Design review of an antibody Fv against a BrnT family toxin

The target is a bacterial BrnT family toxin: MKFEWDTKKEKSNIKKHEVSFEQAAYVFSDAYSLTLFDEEHSEDEDRWILLGKSLNEILLVVVHTFRDKDGIEIVRIISARNATKKEQKIYNERCPL

The starting Fv, with each chain numbered sequentially, is: VH: QVQLVQSGAEVKKPGASVKVSCKAFGYTFTNYDIHWVRQAPGQGLEWVGWINPDNGRTNYAQKFQGRVTMTRDTSISTAYMELSRLRSDDTAVYYCARIRFTADVPTGLAYWGQGTMVTVSS VL: DIQMTQSPSSVSASVGDRVTIACRASQSIDDDLNWYQQRPGKAPQLLIYAASTLLSGVPSRFSGSGSGTDFTLTINSLQPEDFATYYCQQDYYDTSTFGGGTKLEIK

All structures and binding effects described here are computed, not measured.

The heavy R98->E substitution is predicted to reduce affinity for the target. The arginine, in CDR-H3, only grazes target E39, and with glutamate in its place the mutant has no reliable pose. A negative charge where a positive one used to face an acidic loop is a plausible cause. The starting design remains the running best.

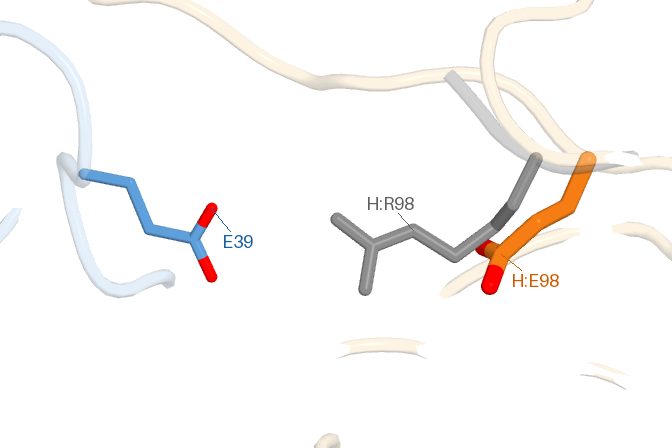
Heavy R98->E is shown near target E39, with the old side chain gray, the new one orange and target residues blue. Here and below, any dashes link polar atoms that lie close in one sampled model; the text counts only contacts that most of the models share.

Against the running best, heavy N52->Y is predicted to make the Fv a poorer binder. The CDR-H2 asparagine lies just within reach of target E93. The tyrosine mutant cannot be placed with confidence, so it is only an inference that the ring is too bulky beside this target helix. The change is dropped.

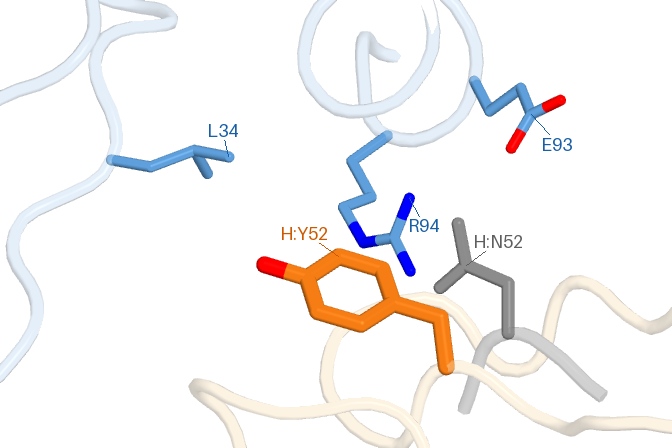
Heavy N52->Y is shown with target L34, E93 and R94.

For heavy R100->F + heavy A103->G, predicted affinity goes down. Both sit in CDR-H3, where R100 rests against target E39 and E40 and forms a salt bridge with E40, and the A103 backbone hydrogen-bonds to target R81. No dependable pose emerges for the mutant. Phenylalanine cannot replace the charge pairing and glycine may loosen the loop, but their effects are not separated.

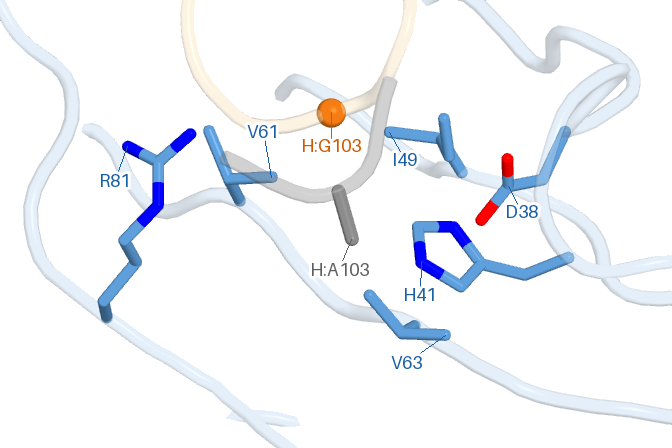
Heavy A103->G is shown among target D38, H41, I49, V61, V63 and R81.

It seems from the prediction that the heavy D33->K + heavy D54->Q mutant binds less strongly than the running best. Heavy D33, in CDR-H1, sits close to the like charge of target E93, and heavy D54, in CDR-H2, brushes target R94. Lysine looks like a remedy for that repulsion, yet the mutant has no trustworthy pose. One possibility is that removing both acids and adding a base suits target R94 poorly.

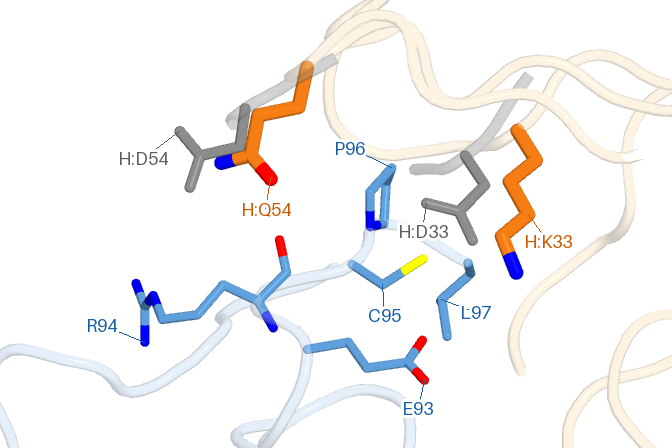
Heavy D33->K + heavy D54->Q is shown with target residues E93 through L97.

The light L55->Q substitution lowers the computed affinity. This CDR-L2 leucine has only marginal contact with target E40, and the placement of the mutant is uncertain. The contacts do not explain the loss, and leucine stays.

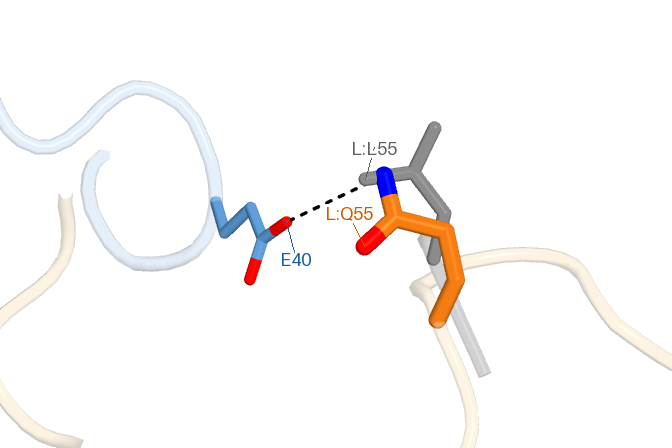
Light L55->Q is shown beside target E40.

Compared with the running best, heavy D33->Y + heavy R100->Y is expected to give a poorer binder. The pair removes the acid near target E93, but also the arginine that pairs with target E40, and it yields no convincing pose. Losing that salt bridge may outweigh any relief from repulsion, although either tyrosine could be responsible.

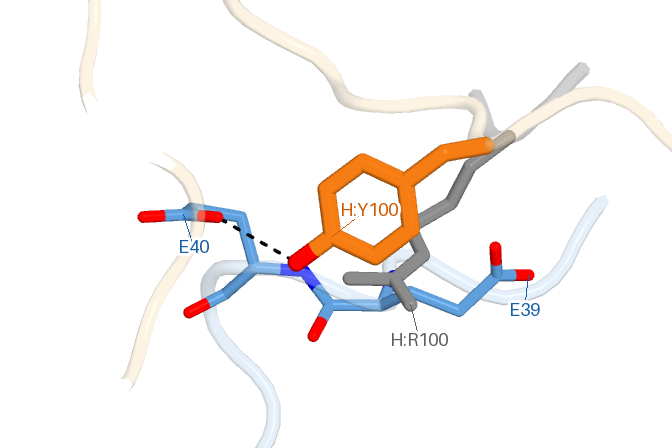
Heavy R100->Y is shown with target E39 and E40.

With heavy R100->I + heavy A103->G, the affinity prediction falls. Isoleucine offers no charge to target E40, and without a settled pose the fate of the backbone bond from heavy position 103 to target R81 is unknown. Aromatic and branched replacements for heavy R100 have now fared alike. This suggests that the acidic loop prefers arginine, though a second change accompanies each replacement.

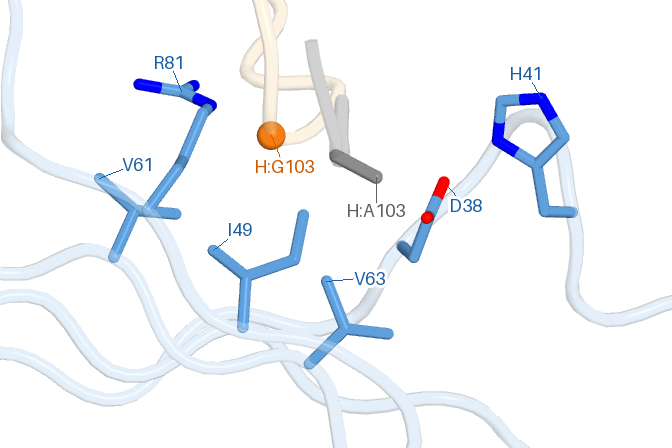
Heavy A103->G is shown with target R81 and nearby D38, H41, I49, V61 and V63.

The heavy Y32->H + light Y93->S mutant appears, as modelled, to bind more strongly than the running best. In CDR-H1, histidine keeps the contact that tyrosine made with target L36. In CDR-L3, where tyrosine only skimmed target K89, serine hydrogen-bonds to it through the backbone. Heavy R57 also gains a hydrogen bond to the backbone of target C95. Smaller side chains may let the loops settle closer, but neither change can take the credit alone. Both are carried forward in the new running best.

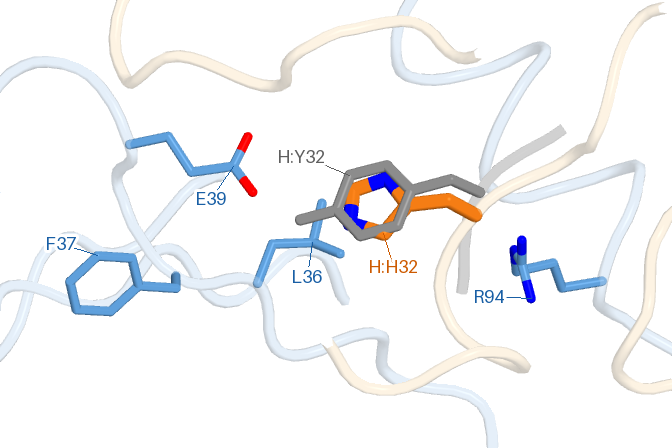
Heavy Y32->H is shown with target L36, F37, E39 and R94.

The heavy F101->M + light D32->Y substitutions are predicted to be neutral for affinity. Methionine lies against target L36 and I90 as phenylalanine did, suggesting that this hydrophobic patch accepts another large nonpolar side chain. In CDR-L1, tyrosine trades a salt bridge with target K86 for contact with target K85. Meanwhile K86 gains a backbone hydrogen bond from heavy T107 and contact with light D91. The gains and losses may cancel, and neither change is kept.

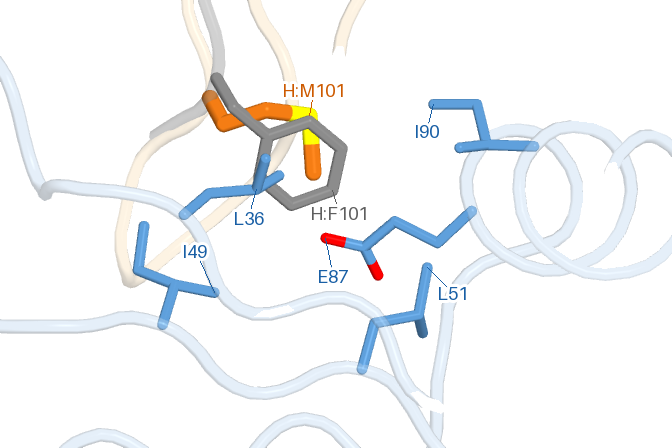
Heavy F101->M is shown among target L36, I49, L51, E87 and I90.

Against the running best, heavy P106->Y is predicted to leave a weaker binder. The CDR-H3 proline nestles against K86, E87 and I90 on the target helix. Tyrosine keeps K86 and I90 but loses E87, and added contact between light D32 and target K86 does not make up the difference. Proline's compact ring probably fits the helix better and may also hold the loop in shape, so the large aromatic is a poor exchange.

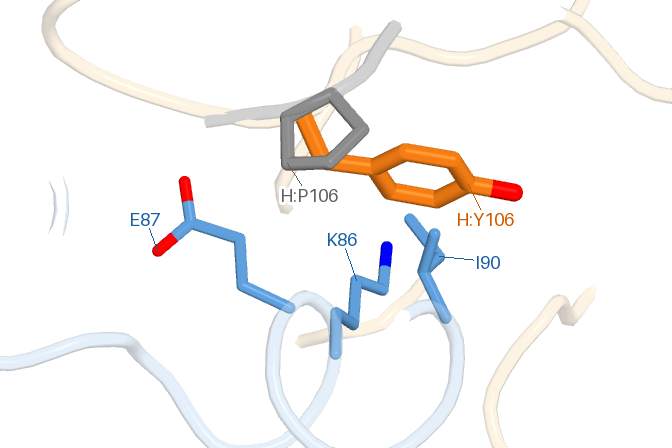
Heavy P106->Y is shown with target K86, E87 and I90.

For heavy V105->G, predicted affinity goes up. Valine and glycine both make only glancing contact with target R81 and E87, and heavy D104 loses its backbone hydrogen bond to R81, so the contacts do not account for the gain. Glycine may allow CDR-H3 an easier turn just ahead of heavy P106. The change joins the running best.

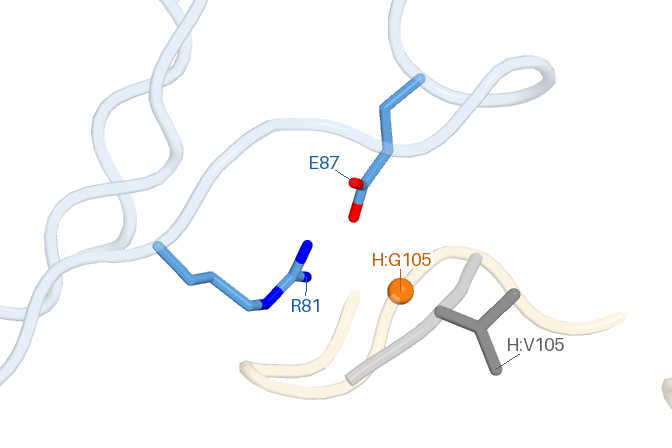
Heavy V105->G is shown near target R81 and E87.

It seems that the heavy N52->L + light Y92->V mutant binds, by computation, about as strongly as the running best. Heavy N52 hydrogen-bonds to target R94 in this background, whereas leucine leans against target E93 and R94. Light V92 gives up the backbone hydrogen bond to target K89 and hardly reaches it, while light D94 gains a salt bridge to that lysine. These look like balanced trades, and the pair is not kept.

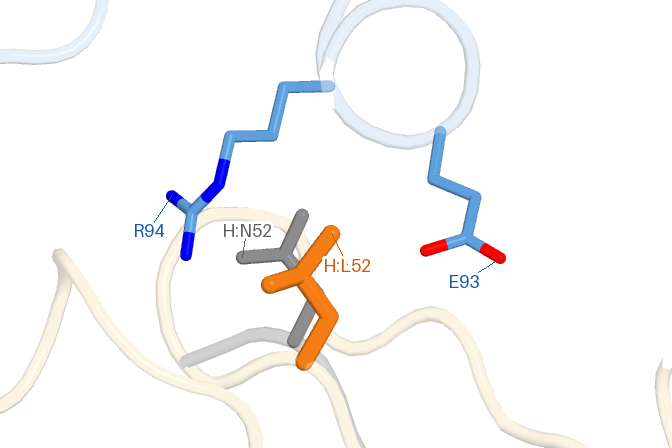
Heavy N52->L is shown with target E93 and R94.

The heavy D54->S + light Y92->S substitutions leave predicted affinity about where it was. Heavy position 54 stays at the fringe of target R94, and light S92 retains the backbone hydrogen bond to target K89. Neither original side chain appears essential, which makes sense for a peripheral contact and a bond made by the main chain. The running best is unchanged.

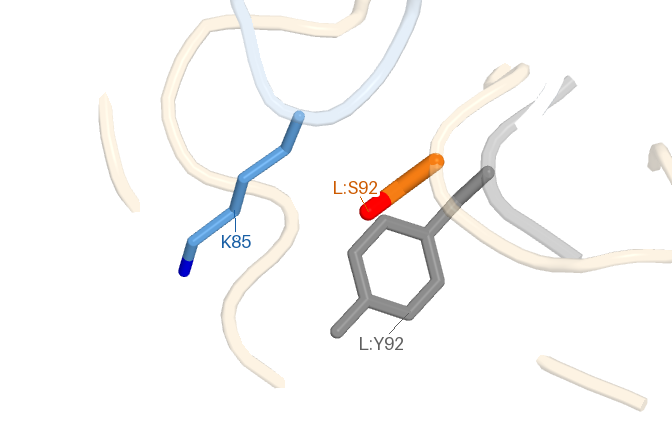
Light Y92->S is shown near target K85.

Relative to the running best, heavy N31->D + heavy N52->V is predicted to make a better binder. Heavy D31 stays against target L36, gives up the asparagine's contact with target L34 and its bond to the backbone of target T35, and takes over from heavy T30 in making a backbone hydrogen bond to target R94. Heavy V52 exchanges a hydrogen bond to R94 for close contact with target E93 and R94. Elsewhere, heavy R57 bonds to the backbone of target N92 and light D32 settles against target K86.

A modest aliphatic residue at heavy position 52 may suit the carbon stems of target E93 and R94, which would fit leucine being tolerated and tyrosine faring poorly. Valine is not tested alone, however, so the aspartate may matter as much. Both changes are carried forward.

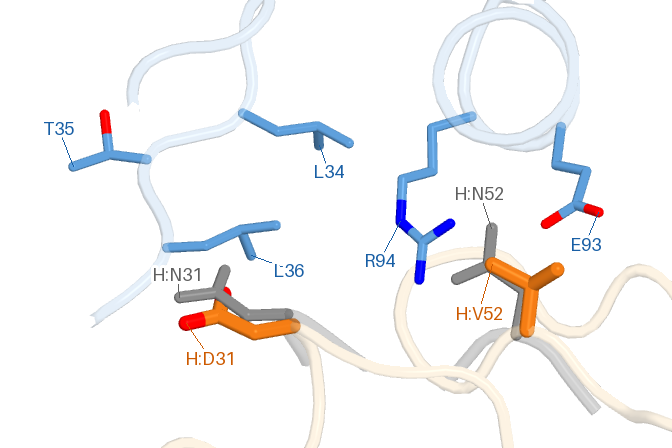
Heavy N31->D + heavy N52->V is shown with target L34, T35, L36, E93 and R94.

With heavy R98->G + heavy Y111->A, the affinity prediction drops sharply. In the running best, heavy R98 forms a salt bridge with target E39, while heavy Y111 lies against that glutamate and hydrogen-bonds to it. Neither small replacement holds a steady contact, and heavy R100 no longer rests against target E39 and E40. The backbone bond to target R94 shifts from heavy D31 back to heavy T30. New contacts from heavy F101 to target L34 and from the light S93 backbone to target K89 do not compensate. The likely cause is a lost grip on the acidic loop, and the pair is discarded.

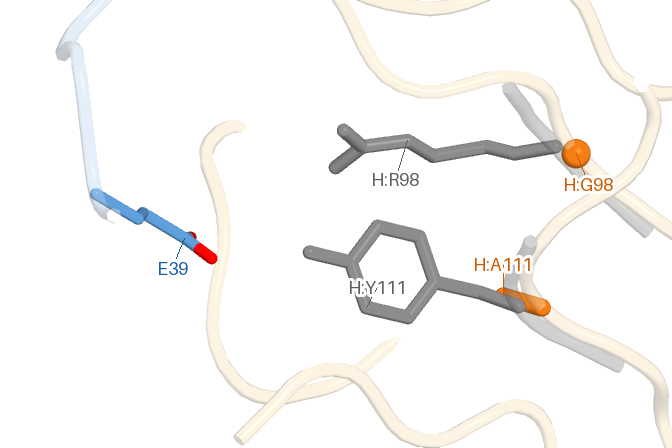
Heavy R98->G + heavy Y111->A is shown around target E39.

The heavy R57->Y + heavy F101->E mutant seems, in the prediction, to bind far less strongly than the running best. Heavy R57 hydrogen-bonds to the backbone of target N92, E93 and C95, whereas tyrosine merely grazes E93. Heavy F101 contacts target L36, I49, E87 and I90 and makes a backbone hydrogen bond to target E39, and glutamate keeps only the L36 contact. Either the lost backbone bonds or a charge in a largely hydrophobic patch could be costly. Neither change is kept.

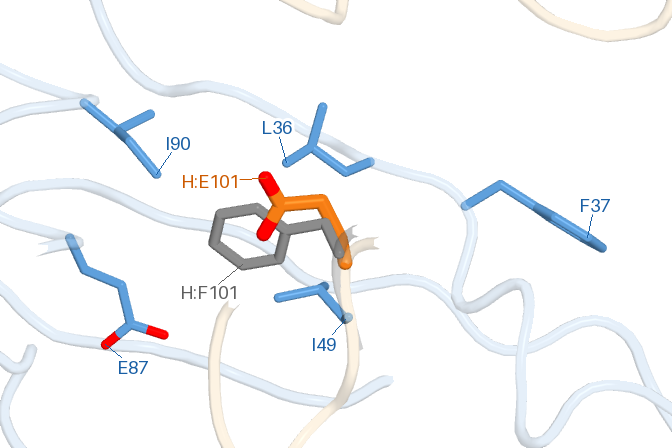
Heavy F101->E is shown among target L36, F37, I49, E87 and I90.

The heavy N55->D substitution is predicted to reduce affinity greatly. The CDR-H2 asparagine hydrogen-bonds to the backbone of target E93, while aspartate makes no lasting contact. Heavy R57 also loses its bond to target N92, heavy F101 its contact with target I49, and light D32 its close fit against target K86. Aspartate has nearly the same shape but lacks the amide hydrogens that a backbone carbonyl accepts, which probably explains why so small a change costs so much. Asparagine stays.

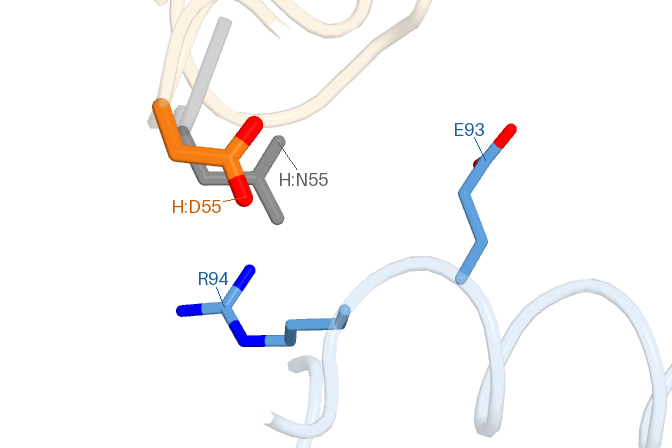
Heavy N55->D is shown with target E93 and R94.

Against the running best, heavy G105->V + light S93->Y is predicted to give a far poorer binder. The glycine lightly touches target R81 and E87, and the serine does the same at target K89. With the starting residues restored, the Fv adopts a different pose, placing heavy V105 against target R47 and V63 and light Y93 against target K8 and K9. Small residues at these positions appear to favor the established pose in this background, though the starting design reaches that site with both larger ones. The reversions are not kept.

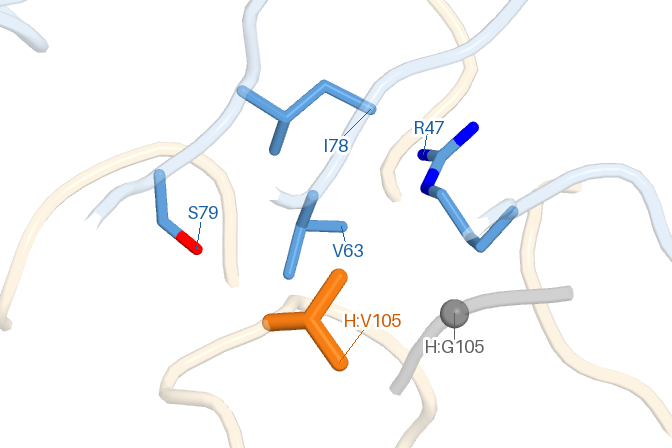
Heavy G105->V is shown with target R47, V63, I78 and S79, with the old binder laid onto the new pose.

The best design overall carries heavy N31->D + heavy Y32->H + heavy N52->V + heavy V105->G + light Y93->S. It is predicted to bind far better than the start, and its interface is modelled with confidence. Its sequence is: VH: QVQLVQSGAEVKKPGASVKVSCKAFGYTFTDHDIHWVRQAPGQGLEWVGWIVPDNGRTNYAQKFQGRVTMTRDTSISTAYMELSRLRSDDTAVYYCARIRFTADGPTGLAYWGQGTMVTVSS VL: DIQMTQSPSSVSASVGDRVTIACRASQSIDDDLNWYQQRPGKAPQLLIYAASTLLSGVPSRFSGSGSGTDFTLTINSLQPEDFATYYCQQDYSDTSTFGGGTKLEIK

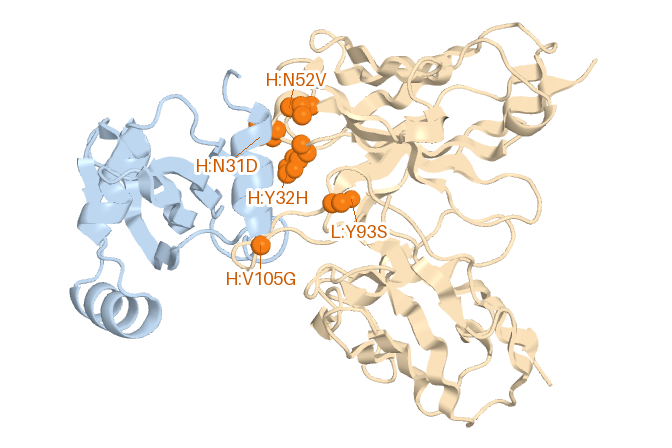
The final complex is shown with the target pale blue, the binder pale orange and the side chains that differ from the start as orange spheres.

The predictions favor a binder with a nonpolar center and well-matched polar groups around it. Heavy F101 covers target L36, I49 and I90, with methionine apparently tolerated in its place. Heavy D31 and H32 also meet L36, and compact heavy P106 fits against the target helix. The acidic loop at target E39 and E40 favors the positive charges of heavy R98 and R100 together with heavy Y111, while target K86 pairs with the acids light D32 and D91. The target backbone from N92 to C95 calls for hydrogen-bond donors, supplied by heavy N55 and R57, with a modest aliphatic residue nearby at heavy position 52. Glycine is favored at heavy position 105 and, less certainly, serine at light position 93. Heavy position 54 and light position 92 look open to variation.

The predictions argue against acids at heavy positions 55 and 98, tyrosine at heavy positions 52 and 106, and glutamine at light position 55. On the evidence of paired changes, they also discourage putting an acid at heavy position 101, replacing heavy D33 simply because it lies near target E93, or removing heavy R57 or the side chains that hold the acidic loop.